# A nanobody against the endonuclease VapC

An asparagine set between two histidines marks a helix on the surface of VapC, a tRNA(fMet)-specific endonuclease from Methanobacteriaceae. This helix, the loop before it and neighbouring helical stretches form the site considered here. None of the binders has been made or assayed, so every structure and every effect on binding is a computed prediction.

Target sequence: MIFIDTGFIVGLVDSNDQWHNHAASLVSKINNEKRVICNAVIIESLNTIGKRLGSEAIKQLYINLKENFIIYNENRALYDKAVSTQIKYGGKLSLADSIIIEIMKELNITKIVSFDHHFDNKEKIVRIAH

Starting nanobody: QVQLVESGGGLVQPGGSLRLSCAASGFTFSKVGMNWYRQVPGQGLEWVTSISNDGDTLYADSVKGRFTVSRDNPKSTVSLQMNSLKPEDTGVYYCMAIVLSRNQLLHWGQGTQVTVSS

The two are predicted to dock like this:
Amino acid sequence: MIFIDTGFIVGLVDSNDQWHNHAASLVSKINNEKRVICNAVIIESLNTIGKRLGSEAIKQLYINLKENFIIYNENRALYDKAVSTQIKYGGKLSLADSIIIEIMKELNITKIVSFDHHFDNKEKIVRIAH
Amino acid sequence: QVQLVESGGGLVQPGGSLRLSCAASGFTFSKVGMNWYRQVPGQGLEWVTSISNDGDTLYADSVKGRFTVSRDNPKSTVSLQMNSLKPEDTGVYYCMAIVLSRNQLLHWGQGTQVTVSS
């Protein structure tokens, strides 16, 4: 299993994104993996793509997120853990990144596809960016 | 309906050249990045190169300096010039487009065979 963050999804979908070609280059590495996202990733992806590409892109992206990913639904207990993780790192991590870390721990996922350097040297996480 | 059709594959000796072409239809070509992948015998699918809608390019290290990707927006085609071909370049080459359309994000062509052998 591999976790997928917002930066990869947005980079892949928006042809004008600075990460577009890099995201495309990673498709073959994740194609046979069970791919996991969470509600925070869905929220960020749809908000960003909607602003950039409009309402039809929101509709199509939402369908594709549901069909191509395993969706973890974060509950209050997970948010409690994520806030504790955010505090552990001195508030330097966003809540969304802290949520992702706690989901990865719970599901025993060690690999994340991300262009965000904040995942470097965190817990047992290996960031895949190339 | 998104359609991608590769052509230009064939048999070539080591050190030779080939030019692949991908004809695209069913989307606004000038707004979409185009990609080349290859299926190498005994290995998985491998990314080769990408070209953005504005012409920015990225290459796999194994092909950098030997392969050149280009696009012709008026003709809705993307091309791959392959020079200094090696036996390890042998495989089925696919073009791919990322288009949010009709429940499908990734759209693949049928592929064209490239064989590099003496």
């Amino acid at each position: 299993m591999i976790f997928i963050d917002t930066g990869f999804i947005v980079g892949l979908v928006d042809s004008n994104d600075q990460w577009h070609n890099h995201a495309a280059s990673l498709v073959s590495k994740i194609n046979n993996e069970k791919r996991v996202i969470c509600n925070a990733v869905i929220i960020e992806s749809l908000n960003t793509i909607g602003k950039r590409l409009g309402s039809e892109a929101i509709k199509q992206l939402y369908i594709n997120l549901k069909e191509n990913f395993i969706i973890y639904n974060e509950n209050r207990a997970l948010y409690d853990k994520a806030v504790s993780t955010q505090i552990k790192y001195g508030g330097k991590l966003s809540l969304a990144d802290s949520i992702i870390i706690e989901i990865m721990k719970e599901l025993n996922i060690t690999k994340i596809v991300s262009f965000d350097h904040h995942f470097d040297n965190k817990e047992k996480i290996v960031r895949i960016a190339h | 309906q998104v359609q991608l059709v590769e052509s230009g594959g064939g048999l070539v000796q080591p050190g030779g050249s080939l030019r692949l072409s991908c004809a695209a239809s069913g989307f606004t070509f000038s707004k979409v990045g185009m990609n080349w992948y290859r299926q190498v015998p005994g290995q998985g699918l491998e990314w080769v190169t990408s070209i953005s809608n504005d012409g920015d390019t990225l290459y796999a290290d194994s092909v950098k300096g030997r392969f050149t990707v280009s696009r012709d927006n008026p003709k809705s085609t993307v091309s791959l010039q392959m020079n200094s071909l090696k036996p390890e370049d042998t495989g089925v080459y696919y073009c791919m487009a990322i288009v949010l359309s009709r429940n499908q994000l990734l759209h693949w062509g049928q592929g064209t065979q490239v064989t590099v052998s003496s």

Residues are numbered sequentially along each chain, without an antibody numbering scheme. In the starting model, the nanobody's CDR1 and CDR2 loops meet the target around Ser15, Asn16 and Asn21, while its framework lies against the target's Ala24, Ser25 and Ser28. CDR3 reaches the target's Leu12 and Val13 and the helix bearing Gln60 and Asn64. Each candidate is built from the current lead, the best design so far, and compared with it.

## CDR3 and CDR2 along two helices

The first candidate has tyrosine in place of Asn103 in CDR3. The asparagine packs against the target's Ile63 and makes a backbone hydrogen bond to Gln60. Assessed against the target, this variant shows essentially no change in predicted affinity. Tyrosine gives up both contacts and only grazes the target's Asn64, while the binder's Ser101 gains a backbone hydrogen bond to that residue. Loss and gain may roughly cancel, and the starting design remains the lead.

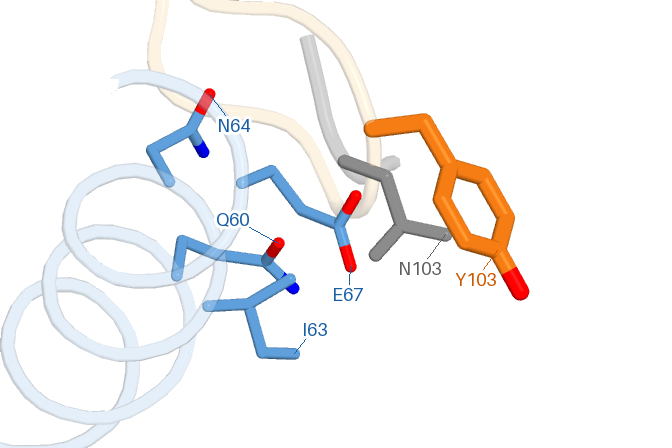
Tyrosine in place of Asn103 near the target's Gln60, Ile63, Asn64 and Glu67, with the old side chain gray, the new one orange and target residues blue. In every panel, a dashed line is a polar contact in that particular model; the discussion ignores those that don't recur across predictions.

Two CDR2 replacements come together: methionine in place of Ser50 and isoleucine in place of Asp56. The serine packs on the target's Asn21, and the aspartate makes a backbone hydrogen bond to it. With this pair, predicted binding suffers severely. The model finds no reliable placement for the binder, so there are no new contacts to interpret. Bulky hydrophobic groups may be unwelcome around a polar asparagine, but neither replacement can be blamed individually, and both are dropped.

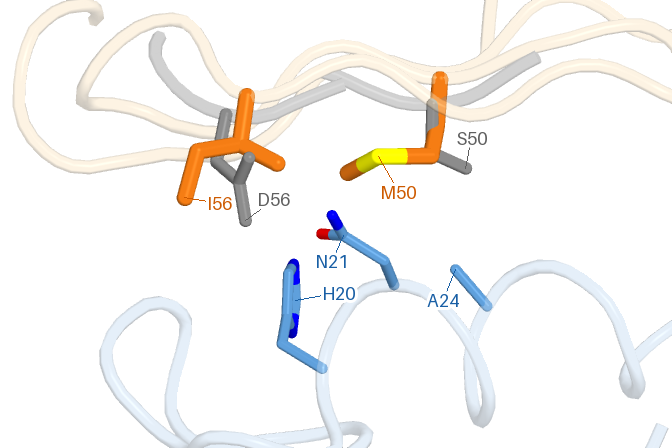
Methionine in place of Ser50 and isoleucine in place of Asp56, with the target's His20, Asn21 and Ala24.

Back in CDR3, asparagine goes in place of Leu105, which packs on the target's Val13 and makes a backbone hydrogen bond to Asn64. The computed verdict is largely unchanged binding. The asparagine merely brushes those two residues, which suggests that the leucine's contacts contribute little in this design. The lead keeps Leu105.

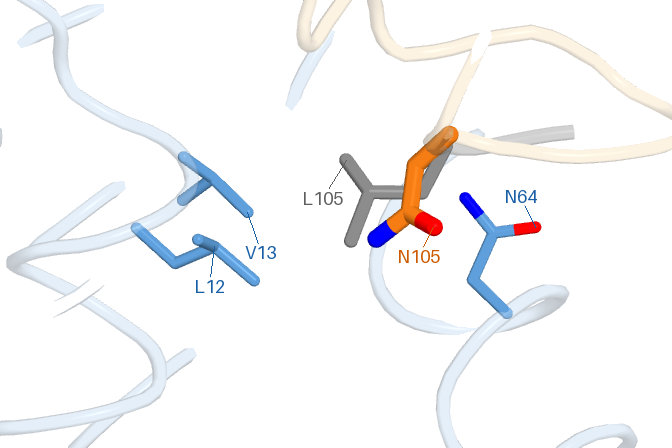
Asparagine in place of Leu105, beside the target's Leu12, Val13 and Asn64.

Another candidate puts isoleucine in place of Asn103, the residue contacting the target's Gln60 and Ile63. This replacement is expected to strengthen the complex, and the candidate becomes the current lead. Isoleucine itself makes no consistent target contact. Instead, the binder's Tyr37 now packs on the target's Val27, and its Ser101 gains the backbone hydrogen bond to Asn64. That bond also appears with tyrosine at 103, so it is unlikely to be the whole explanation. Isoleucine branches at its beta carbon, restricting the backbone, and may help by shaping the loop.

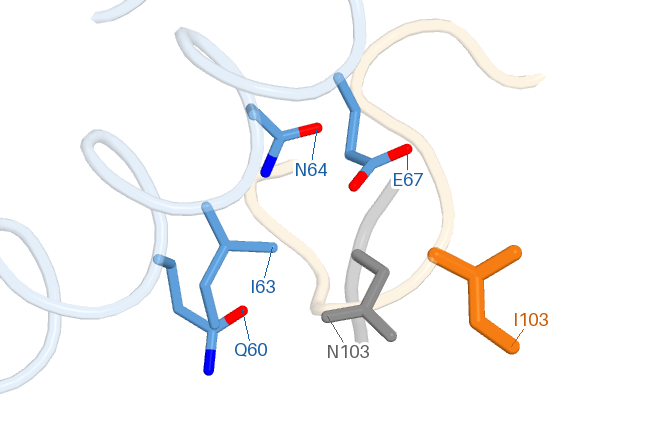
Isoleucine in place of Asn103, with the target's Gln60, Ile63, Asn64 and Glu67.

## The patch between Val13 and Leu61

The binder's Leu100, in CDR3, packs against the target's Val13, Ala57, Gln60 and Leu61, a mostly hydrophobic patch. With tyrosine in place of Leu100, the modelled interaction suffers greatly, and the replacement is discarded. Tyrosine keeps those contacts and adds hydrogen bonds to the backbone of Ala57 and Leu61, while the binder's Ile98 reaches the target's Ala24. However, the framework residues Tyr37, Leu45 and Trp47 lose contacts with the target's Val27 and Ser28. The larger ring probably shifts the whole binder, showing how local gains can carry a distant cost.

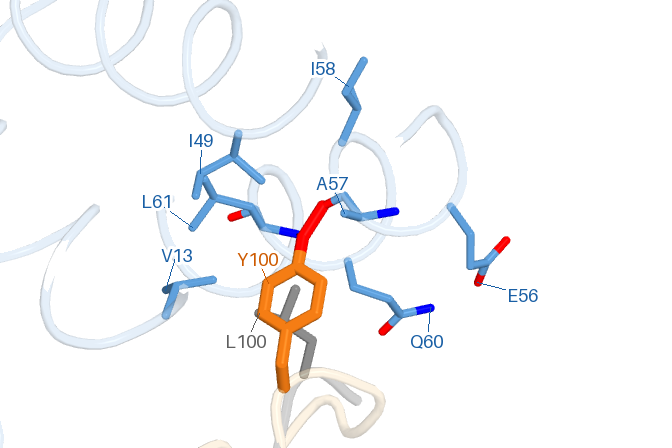
Tyrosine in place of Leu100, among the target's Val13, Ile49, Glu56, Ala57, Ile58, Gln60 and Leu61.

The next candidate presents the same patch with glutamate in place of Leu100. This variant shows a large loss in computed affinity and is set aside. Glutamate still packs on the target's Val13, Gln60 and Leu61, and hydrogen-bonds to the Leu61 backbone, but misses Ala57. The binder's Tyr37 also loses Val27, and its Ser101 loses the bond to Asn64. Taking a carboxylate out of water is costly, and this hydrophobic setting probably offers too little in return.

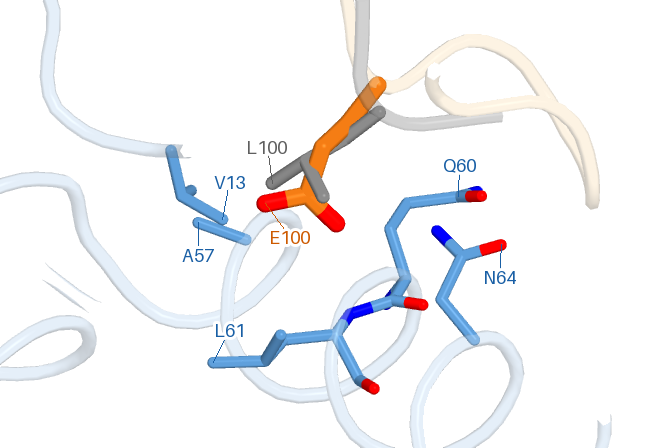
Glutamate in place of Leu100, with the target's Val13, Ala57, Gln60, Leu61 and Asn64.

## Around Asn21, Leu12 and Gln60

Glutamate in place of Leu58 in CDR2 is combined with asparagine in place of Leu105 in CDR3. Leu58 packs on the target's Asn21 and His22, while Leu105 contacts Val13 and Asn64. Here predicted binding suffers badly. No dependable arrangement of the complex emerges, and neither replacement is kept. Because Asn105 alone made little difference, suspicion falls on the charge introduced at 58. That comparison used an earlier lead, however, and the two changes may act together.

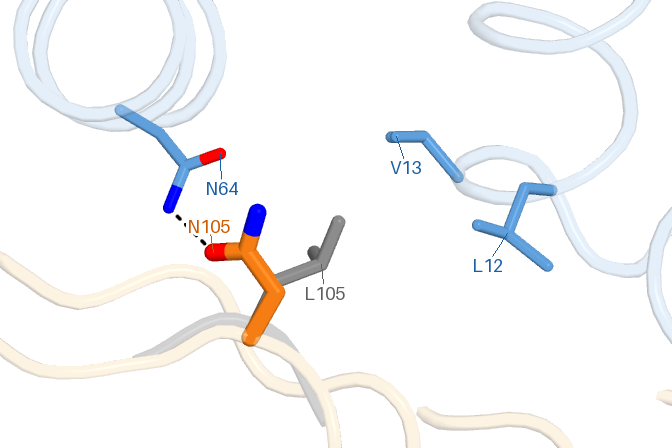
Asparagine in place of Leu105, one of this candidate's two replacements, with the target's Leu12, Val13 and Asn64.

The following candidate has alanine in place of Ile98, a CDR3 residue resting on the target's Leu12. The predicted verdict is reduced binding, so isoleucine stays. Alanine still touches Leu12, the binder's Leu105 now packs there too, and its Asn53 gains contact with the target's Ser15. A methyl group probably buries less hydrophobic surface than isoleucine does, a deficit the added contacts seem unable to repay.

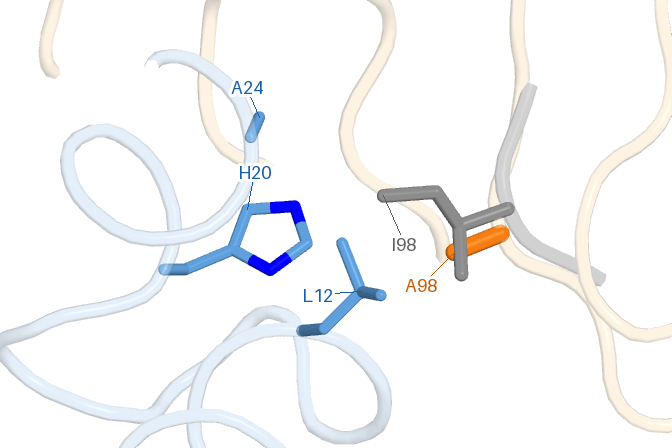
Alanine in place of Ile98, facing the target's Leu12, His20 and Ala24.

Further along CDR3, asparagine goes in place of Arg102, which makes a backbone hydrogen bond to the target's Gln60. This change is expected to strengthen the complex, and it joins Ile103 in the current lead. Asparagine only skims the target's Glu56, Lys59, Gln60 and Ile63, so direct contacts do not explain the gain. Removing a long, positive side chain near Lys59 might help, although the negative Glu56 is close as well.

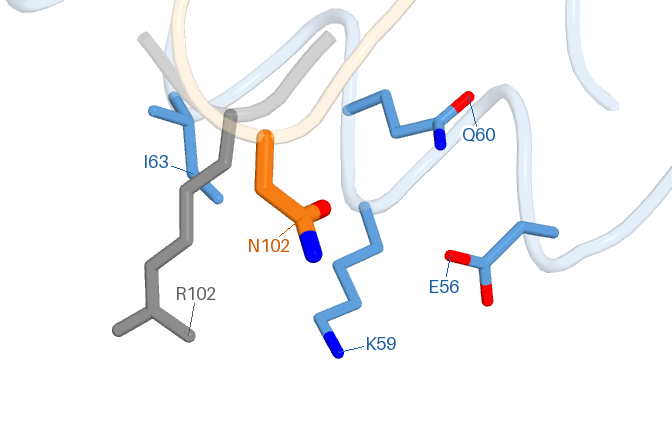
Asparagine in place of Arg102, near the target's Glu56, Lys59, Gln60 and Ile63.

Isoleucine in place of Leu100 changes the shape, but not the size, of the side chain packed on the target's Val13, Ala57, Gln60 and Leu61. The predicted interaction suffers sharply, and leucine is retained. Isoleucine holds Val13 and Gln60 but reaches neither Ala57 nor Leu61. The binder's Ser101 and Leu105 lose their backbone hydrogen bonds to the target's Asn64, although Leu105 gains packing on Leu12. Taken with the tyrosine and glutamate results, this suggests that the patch selects for leucine's shape as well as its hydrophobicity.

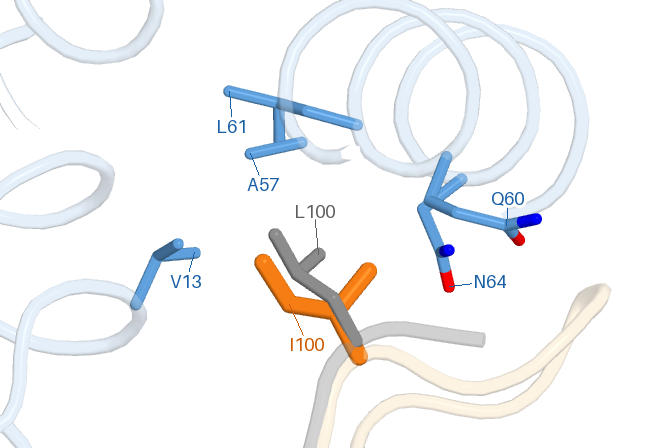
Isoleucine in place of Leu100, with the target's Val13, Ala57, Gln60, Leu61 and Asn64.

## The loop from Ser15 to Gln18

In CDR1, threonine goes in place of Val32, which lies at the fringe of the interface by the target's Ser15. This variant shows a loss in predicted affinity and is not carried forward. Threonine touches Ser15 just as lightly, but the binder's Tyr37 loses its packing on the target's Val27. Exchanging a methyl for a hydroxyl may disturb the nanobody's own packing, though the local contacts give no clear reason.

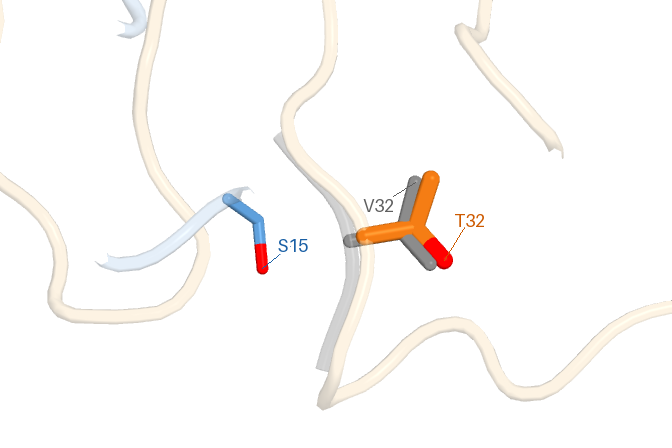
Threonine in place of Val32, beside the target's Ser15.

In CDR2, lysine in place of Asp54 reverses the charge of a residue that has no lasting contact with the target. Computed binding suffers, and the lead keeps aspartate. Lysine makes only glancing contact with the target's Asn16, which does not account for the loss. The aspartate may help support the CDR2 turn, as aspartates often do.

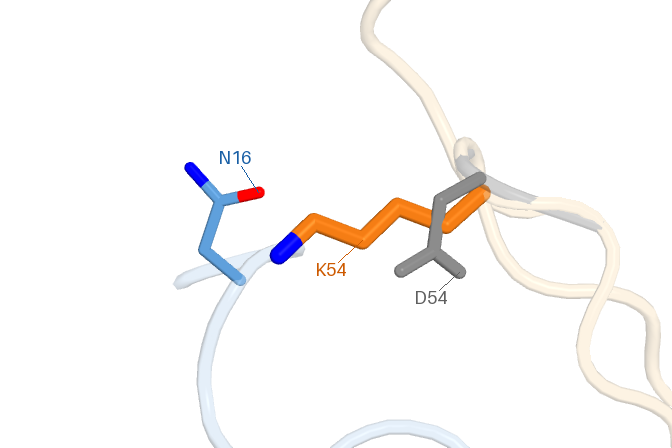
Lysine in place of Asp54, near the target's Asn16.

One candidate combines lysine in place of Ser52 in CDR2 with isoleucine in place of Ser101 in CDR3. Ser52 just grazes the target's Asn21, and Ser101 makes the backbone hydrogen bond to Asn64. The modelled verdict is improved binding, and both replacements enter the current lead.

Lysine packs along the target's Asn16, His20 and Asn21 and hydrogen-bonds to the backbone of Asp17. Its long chain and terminal amine seem well suited to reaching this polar loop. Ile101 gives up the Asn64 bond and only brushes Gln60. Elsewhere, the binder's Ile98 gains packing on His20 and Ala24 and its Asn102 gains a backbone hydrogen bond to Gln60, while its Leu100 loses Ala57 and its Leu105 loses the bond to Asn64. The lysine's contacts are suggestive, but neither replacement is examined alone, so the credit belongs to the pair.

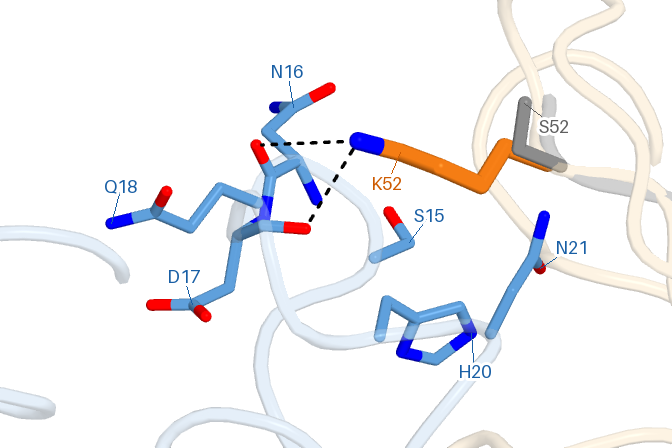
Lysine in place of Ser52, one of this candidate's two replacements, with the target's Ser15, Asn16, Asp17, Gln18, His20 and Asn21.

## Beside Ile63 and Asn21

Threonine now goes in place of Ile103. In the current lead, this isoleucine has come to pack on the target's Gln60, Ile63 and Asn64, with backbone hydrogen bonds to Gln60 and Asn64. The replacement is expected to leave the complex about as strong as before, and the lead stands. Threonine preserves both bonds and the Ile63 packing. It is also beta-branched, which fits the idea that loop shape matters more here than side-chain bulk.

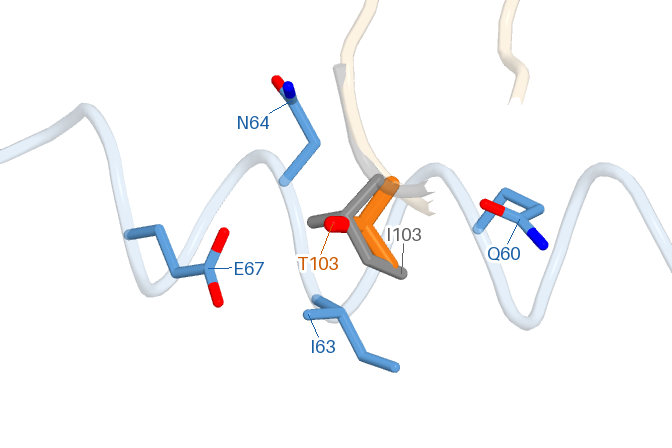
Threonine in place of Ile103, with the target's Gln60, Ile63, Asn64 and Glu67.

In CDR2, proline goes in place of Ser50, which packs on the target's Asn21. The predicted interaction suffers, and serine is kept. Proline makes the same contact, so the cause may lie within the binder. It lacks a backbone amide hydrogen and could distort the strand leading into the loop.

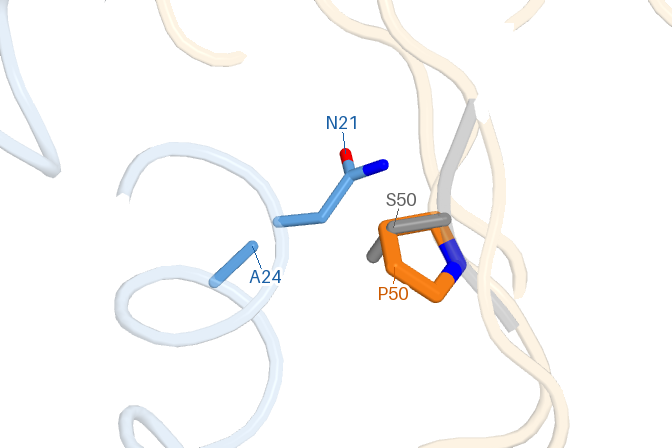
Proline in place of Ser50, next to the target's Asn21 and Ala24.

## The whole interface

The best design overall carries Lys52, Ile101, Asn102 and Ile103. It is predicted to bind far better than the starting nanobody, and its interface is modelled with confidence.

Final nanobody: QVQLVESGGGLVQPGGSLRLSCAASGFTFSKVGMNWYRQVPGQGLEWVTSIKNDGDTLYADSVKGRFTVSRDNPKSTVSLQMNSLKPEDTGVYYCMAIVLINIQLLHWGQGTQVTVSS

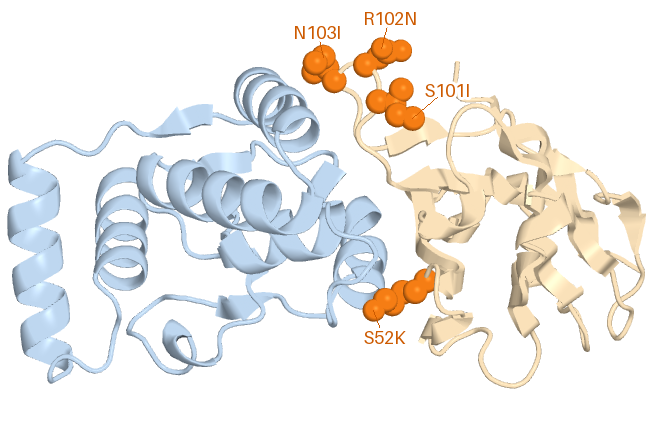
The final complex, with the target pale blue, the binder pale orange and the side chains that differ from the start as orange spheres.

The predictions favor a hydrophobic anchor in CDR3. The binder needs leucine at 100, against the target's Val13, Gln60 and Leu61, where an aromatic ring, a negative charge and even isoleucine all fare poorly. Position 98 prefers isoleucine to alanine against the target's Leu12, His20 and Ala24. Along the Gln60 helix, asparagine is favored over arginine at the binder's 102 and a beta-branched residue suits 103, while 105 appears more tolerant.

Around the target's Asn21, the predictions favor lysine at the binder's 52, together with isoleucine at 101, and retention of Ser50, Asp56 and Leu58, although the evidence for the last two comes only from paired replacements. They argue against proline at 50, lysine at 54 and threonine at 32. The binder's Lys31 and Asn53 hydrogen-bond to the target's Ser15 and Asn16, and its framework residues Tyr37, Leu45 and Trp47 rest on the helix from Ala24 to Ser28. These positions are never varied, but several candidates with weaker predicted binding lose framework contact, so the models favor replacements that leave that seating intact.